Biochemist: A tyrosine stands out on one helix of our target, a bacterial glutathione peroxidase, and a 66-residue minibinder is modelled against it.

The target sequence is MKPALLLSALLLTPAAQAAPDCPSLLNHTLKDIDGTMQSLCAYAGKVVLVVNTASQCGYTGQYKGLQALHEKYGRQGLVVLGFPANDFGGQEPGSNATIKYFCESHYQVDFPLFSKVGVTAANANPLHEGLAKATGERPGWNFHKYLIDRSGTRALSFASRIDPESKEIVQAIETMLKASPSLTKAGP

The starting binder is QTIREKFGQFFTPEYTEFLIEAVIKGKLTLAEARALVREAAKGKGMEDRADEFNEVFQEKLDEAKQ

Folding the sequences together gives this model.
């Protein structure tokens, strides 16, 4: 009687390879204001403030507060992204070059700006369509804000009248910045 | 409602000042600034009044140069 050598097959469970796909709300490539394609996946793990903007709006002074947030929280992991849009009242005329010059010269903006986009139900770019679906709220006017948490799968929505430096927005930013980055799969 | 009142409803003082300063500093030509006023008027469904809006803009530019 020969003892059978039970060769235990080494079950190599594949290491749970993160499916480190871009977070679902950030899984877009959009043209920046200079015409260069930018993958928003580069912002995975950041807190991302998305704002549709206009140069001739009663809220255009909010660029100052947006720049202040960029300066204050940028090293803590906040990214502010500006999306010029002409959808509301025709208040963003002109080329991307003129919009960029306005923002830089008048408000000293140095957070990323994108090429002019649509943000309403009729013409929403993929980022704004995804944010509207995730939050249940579309932009109602210029300077609507979405705040995407570090997972890139959840967002808060803030109406245009809410100042960027309001207690409401600042507390939401600080709360989200304190969360640990984690790997999360694109939502369901 | 006068054309100057309508201009004030559709063009913020801040954006108007920007266009004026950009023309004075040579960052925009007058023709480029006038095209921006026309595009804004077009976006509001008022392109047929764009020449009138540009007359108001010209007056403001002339005042700023004095």
């Amino acid at each position: 009687m020969k003892p059978a050598l039970l060769l235990s097959a080494l079950l190599l469970t594949p290491a749970a390879q993160a499916a480190p796909d871009c977070p679902s709300l950030l899984n877009h490539t959009l043209k920046d204001i200079d015409g260069t394609m930018q993958s928003l996946c580069a912002y995975a793990g950041k807190v991302v403030l998305v704002v549709n903007t206009a140069s001739q709006c009663g809220y255009t002074g909010q660029y100052k507060g947006l720049q202040a947030l960029h300066e204050k929280y940028g090293r803590q992991g906040l990214v502010v992204l500006g999306f010029p849009a002409n959808d509301f009242g025709g208040q963003e005329p002109g080329s991307n070059a003129t919009i960029k010059y306005f923002c830089e010269s008048h408000y000293q903006v140095d957070f990323p700006l994108f090429s002019k986009v649509g943000v309403t139900a009729a013409n929403a770019n993929p980022l704004h369509e995804g944010l509207a679906k995730a939050t249940g709220e579309r932009p109602g006017w210029n300077f609507h804000k979405y705040l995407i948490d570090r997972s890139g799968t959840r967002a808060l929505s803030f109406a245009s009248r809410i100042d960027p430096e309001s207690k409401e927005i600042v507390q939401a930013i600080e709360t989200m910045l304190k969360a640990s980055p984690s790997l999360t799969k694109a939502g369901p | 409602q006068t054309i100057r009142e309508k201009f004030g409803q559709f063009f913020t003082p801040e954006y108007t000042e920007f266009l004026i300063e950009a023309v004075i500093k040579g960052k925009l030509t007058l023709a480029e600034a006038r095209a921006l006023v026309r595009e804004a008027a077009k976006g509001k469904g008022m392109e047929d009044r764009a020449d009138e809006f540009n007359e108001v803009f010209q007056e403001k530019l002339d005042e700023a140069k004095q």

How should I read the effects of changing the binder?

Structural biologist: Both the structures and the outcomes, judged at the interface, are computed rather than measured. Each mutant is made from, and compared with, the best design so far, which I call the template.

Biochemist: What does A22M do in the binder's second helix?

Structural biologist: A22 just grazes that tyrosine, target Y101. The mutant is predicted to bind more weakly, and it has no reliable placement on the target. Perhaps there is too little room for methionine's long side chain.

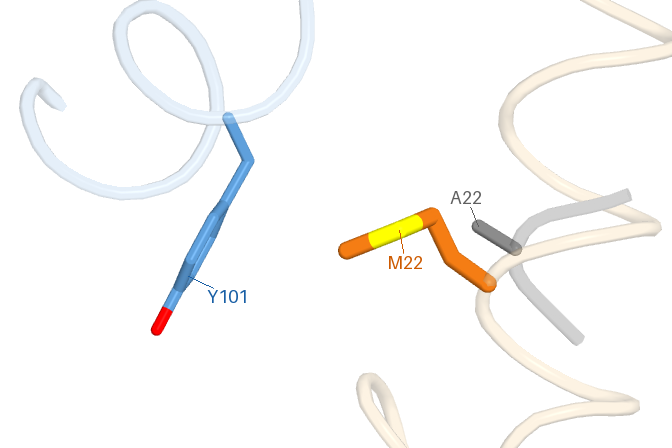
A22M beside target Y101, with the old side chain in gray, the new one in orange and the target in blue. Here and below, any dashes link polar atoms that lie close in one sampled model; only those that persist from model to model count as bonds in the text.

Biochemist: And F18L, a turn away on the same helix?

Structural biologist: F18 rests against target T98, Y101 and F102. Leucine is predicted to be very damaging. No convincing complex emerges, so I can only infer that a smaller aliphatic group cannot replace a flat ring among the target's aromatics.

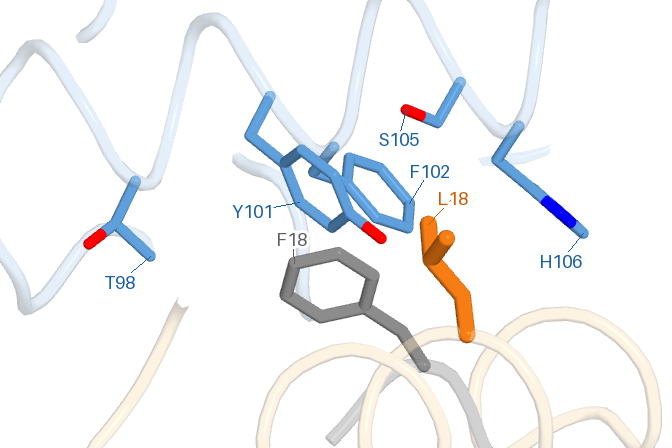
F18L with target T98, Y101, F102, S105 and H106.

Biochemist: What about F10V, in the first helix?

Structural biologist: F10 hydrogen-bonds to target Q56 through its backbone. This mutant is predicted to bind more tightly and becomes the template. Valine keeps that bond, which needs no particular side chain, so the contacts don't explain the gain.

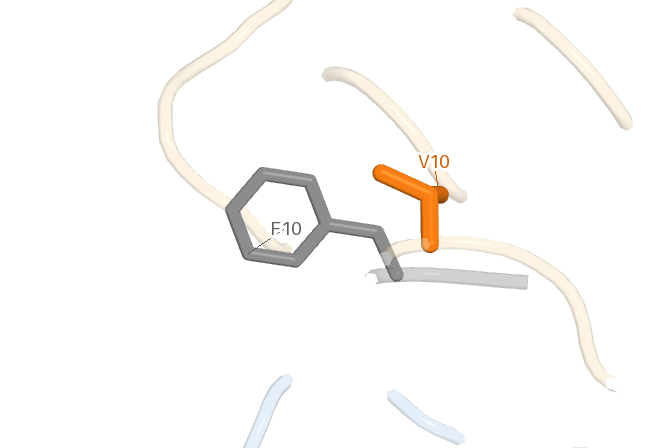
F10V, with no target residue near enough to be drawn.

Biochemist: How does F18I fare?

Structural biologist: It removes the ring lying on target T98, Y101 and F102, and predicted binding is much weaker. The binder's position becomes uncertain. Isoleucine is hydrophobic too, so greasiness alone seems insufficient here.

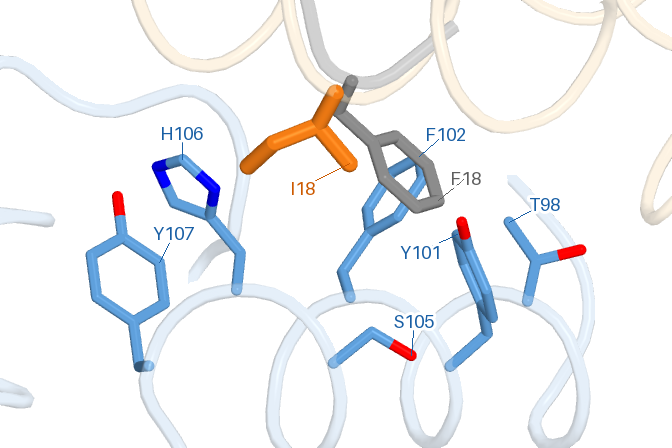
F18I among target T98, Y101, F102, H106 and Y107.

Biochemist: What happens with T12L, in the loop after the first helix?

Structural biologist: T12 leans on target Q56 and makes a backbone hydrogen bond to it. The substitution is predicted to be damaging, although leucine keeps both interactions and also reaches target C57. Threonine often caps the start of a helix, so the cost may lie within the binder.

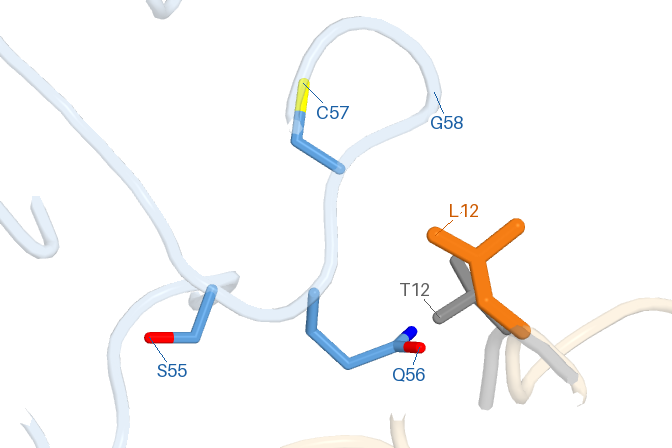
T12L near target S55, Q56, C57 and G58.

Biochemist: And E39W, in the third helix?

Structural biologist: E39 brushes target P93. With tryptophan, the binder is predicted to bind far more weakly. It finds no dependable docking position, possibly because the bulky indole is hard to fit against this target loop.

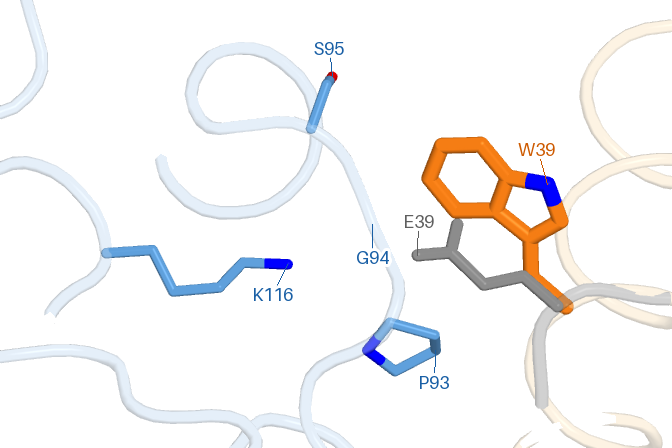
E39W with target P93, G94, S95 and K116.

Biochemist: What does E39H do there?

Structural biologist: Starting from the same light contact with target P93, it is also predicted to be damaging, though less severely. Histidine does settle against the proline. Both replacements remove a negative charge, so glutamate's charge or its comfort in a helix may matter more than closer packing.

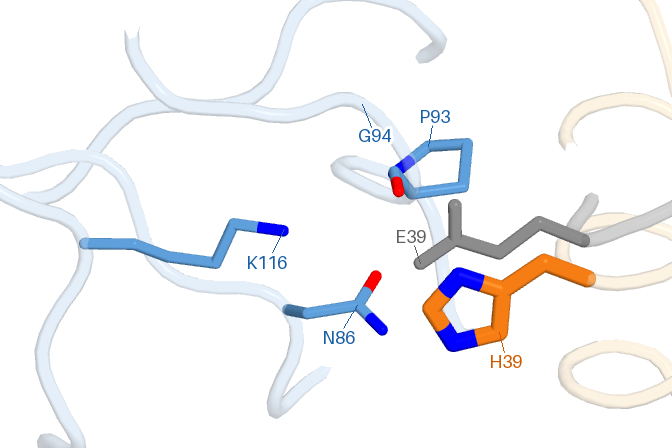
E39H with target N86, P93, G94 and K116.

Biochemist: How about K27Q, in the loop after the second helix?

Structural biologist: K27 lies against target Y101. The prediction is weaker binding. Glutamine still touches the ring, so the contacts offer no clear reason, though lysine's longer chain and positive charge may suit an aromatic face better.

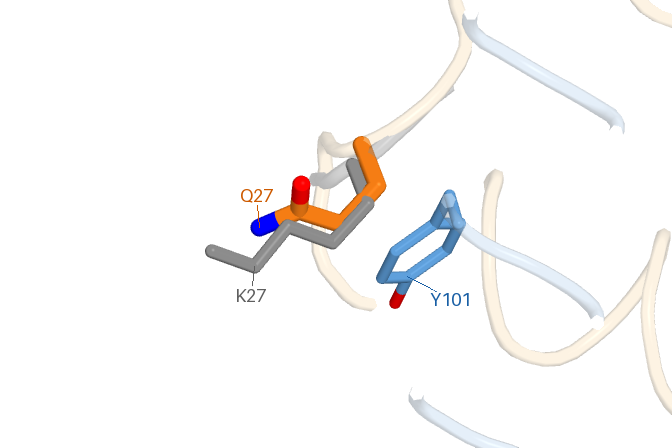
K27Q next to target Y101.

Biochemist: What comes of G43T, in the third helix?

Structural biologist: G43 skims target G89 and G90. This mutant is predicted to bind more weakly. Threonine presses on target G90, but binder V10 loses its backbone bond to target Q56, and binder T12 stops packing there. The added bulk probably nudges the binder out of position.

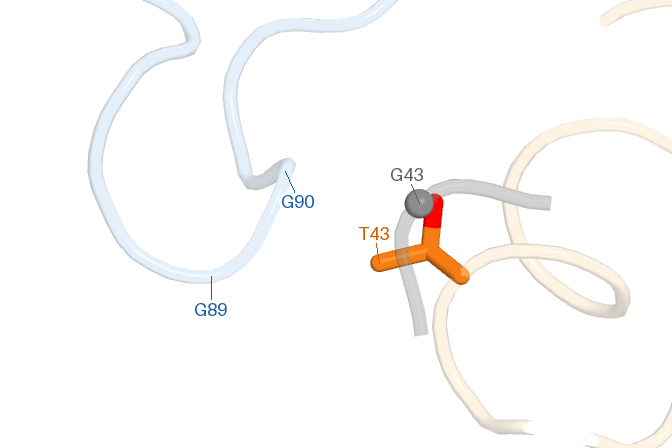
G43T facing target G89 and G90.

Biochemist: And Y15H, in the second helix?

Structural biologist: Y15 spans target S55, Q56 and F102. Histidine is predicted to be highly damaging, leaving no trustworthy bound arrangement. Its smaller, more polar ring may fail to bridge the target's loop and helix.

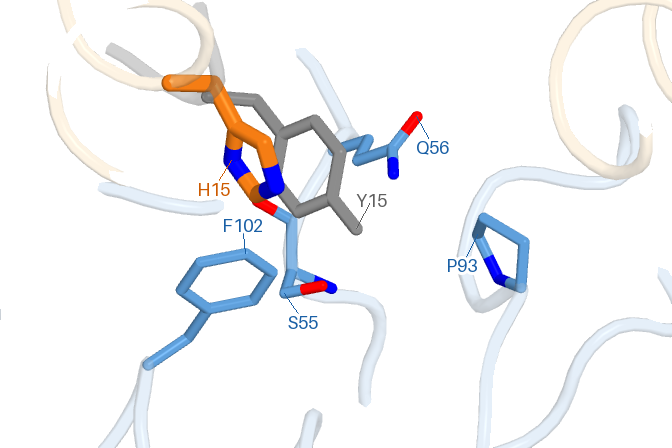
Y15H with target S55, Q56, P93 and F102.

Biochemist: What does K44M change in the third helix?

Structural biologist: K44 makes only glancing contact with target G89 and Q91. The substitution is predicted to be tolerated, with essentially no change, and the template keeps lysine. Methionine touches the same residues just as lightly, suggesting the charge contributes little.

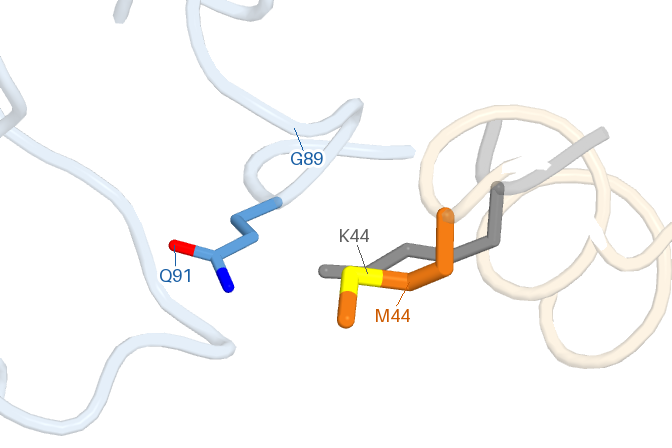
K44M near target G89 and Q91.

Biochemist: And F11M, in the first loop?

Structural biologist: F11 sits against target Q56. Methionine is predicted to be advantageous, so it joins V10 in the template. It contacts the same glutamine; a flexible chain may fit the loop more easily, but that is conjecture.

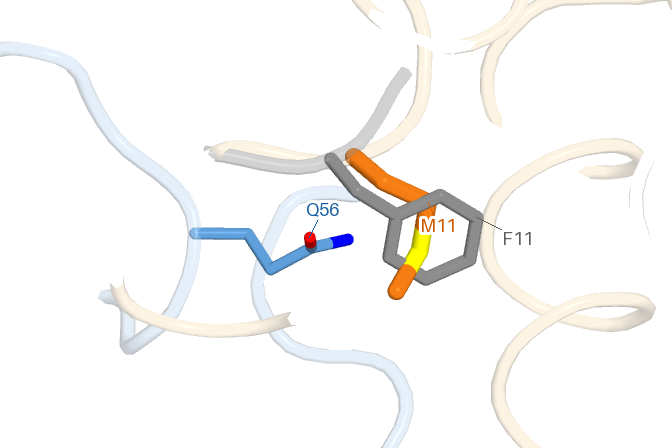
F11M beside target Q56.

Biochemist: What is the effect of A22D?

Structural biologist: The alanine is still at the edge of target Y101. Aspartate is predicted to weaken binding greatly, and the complex cannot be modelled with confidence. Together with methionine, this suggests the position favors something small and nonpolar, with a charge beside the ring especially costly.

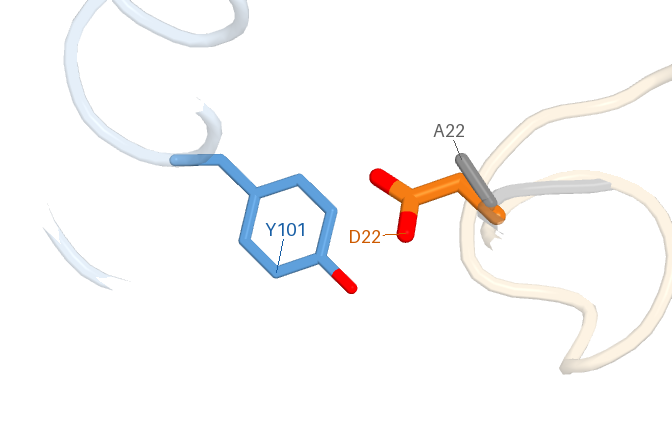
A22D beside target Y101, with the mutant laid onto the template's pose.

Biochemist: How does L28G do, in the second loop?

Structural biologist: L28 only just reaches target T98. The mutant is predicted to bind much more weakly. Glycine has no consistent target contact, but losing so light a touch hardly explains the size of the effect. Leucine may also brace the binder's own fold.

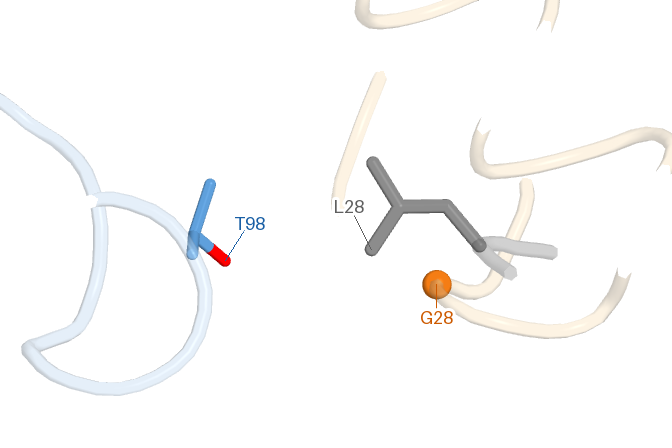
L28G near target T98.

Biochemist: And F18V?

Structural biologist: The template's phenylalanine still covers target T98, Y101 and F102. Valine is predicted to be severely damaging, with no well-defined binding mode. Like leucine and isoleucine, it presumably lacks the reach and flat surface for this patch.

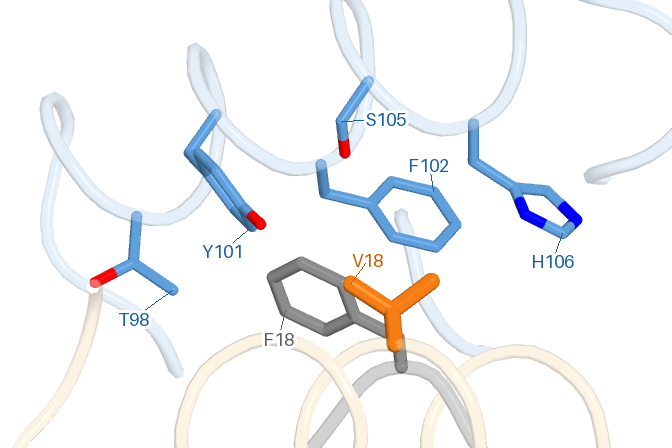
F18V with target T98, Y101, F102, S105 and H106.

Biochemist: What about L28K?

Structural biologist: Again the leucine's only target contact is a faint one with T98. Weaker binding is predicted. Lysine packs against that threonine and hydrogen-bonds to it, yet binder V10 loses its backbone bond to target Q56, and binder E14 leaves target H106. Its long chain may preserve some of the support that glycine removes, while still shifting the binder.

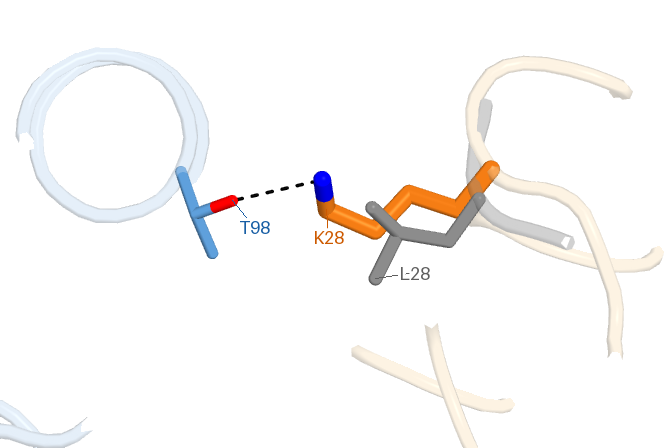
L28K beside target T98.

Biochemist: What happens with L36I, in the third helix?

Structural biologist: L36 sits loosely over target P93, G94 and T98. This mutant is predicted to bind far more tightly and becomes the template. Isoleucine packs properly against those residues, while binder F18 gains target H106 and binder A40 gains target P93. Branching nearer the backbone seems to fit this surface and seat both helices better.

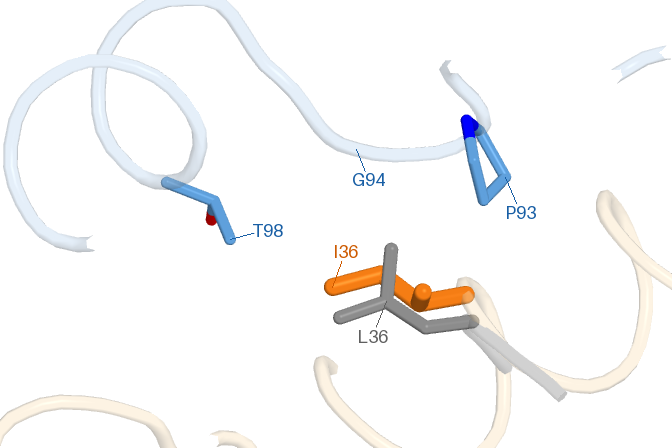
L36I with target P93, G94 and T98.

Biochemist: And F18S?

Structural biologist: F18 now contacts target T98, Y101, F102 and H106. Serine is predicted to be very damaging. It retains only target F102, and binder E14 no longer packs against target Y107. A new hydrogen bond from binder E21 to target Y101 apparently cannot make up for the missing ring.

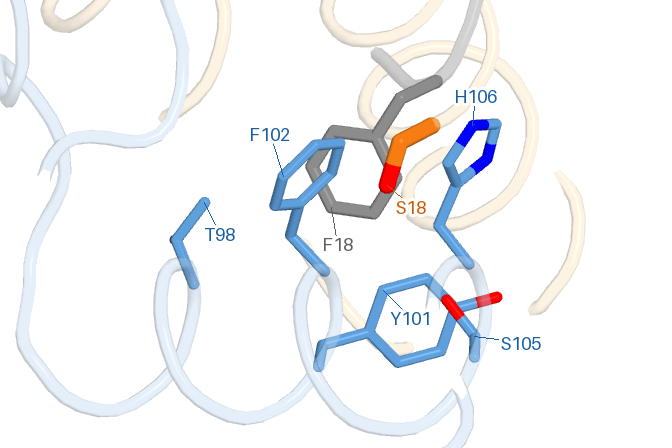
F18S with target T98, Y101, F102, S105 and H106.

Biochemist: Which design comes out best overall?

Structural biologist: The one carrying F10V, F11M and L36I. It is predicted to bind far more tightly than the start, and its interface is modelled with confidence.

Its sequence is QTIREKFGQVMTPEYTEFLIEAVIKGKLTLAEARAIVREAAKGKGMEDRADEFNEVFQEKLDEAKQ

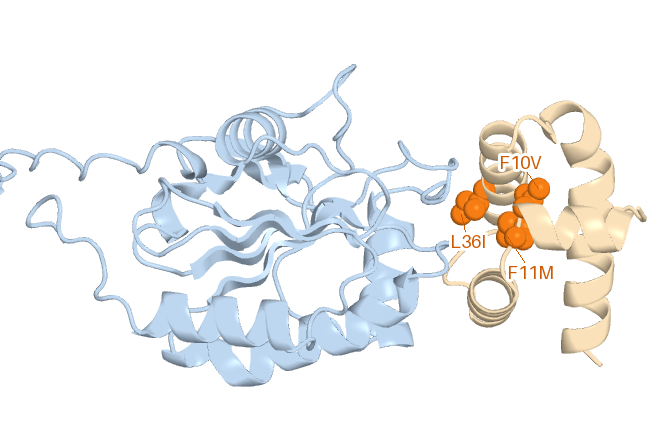
The whole final complex, with the target in pale blue, the binder in pale orange and the side chains changed by F10V, F11M and L36I as orange spheres.

Biochemist: So what does this target want from a binder?

Structural biologist: The predictions favor large aromatic side chains on the binder's second helix: F18 against target T98, Y101, F102 and H106, and Y15 across target S55, Q56 and F102. Nearby, binder E14 lies against target H106 and hydrogen-bonds to target Y107, while the binder's small A22 and long, positive K27 meet target Y101.

On the third helix, they favor the beta-branched I36 over target P93, G94 and T98, with binder E39 and A40 also on the proline. The binder's backbone at V10 and T12 holds target Q56, with methionine preferred to phenylalanine between them.

In the binder, the predictions argue against shrinking F18 or Y15, adding bulk at A22 or G43, putting rings at E39, or replacing L28 with glycine or lysine. They also caution against judging a substitution by its new contact alone, since a local gain can come with losses elsewhere in the interface.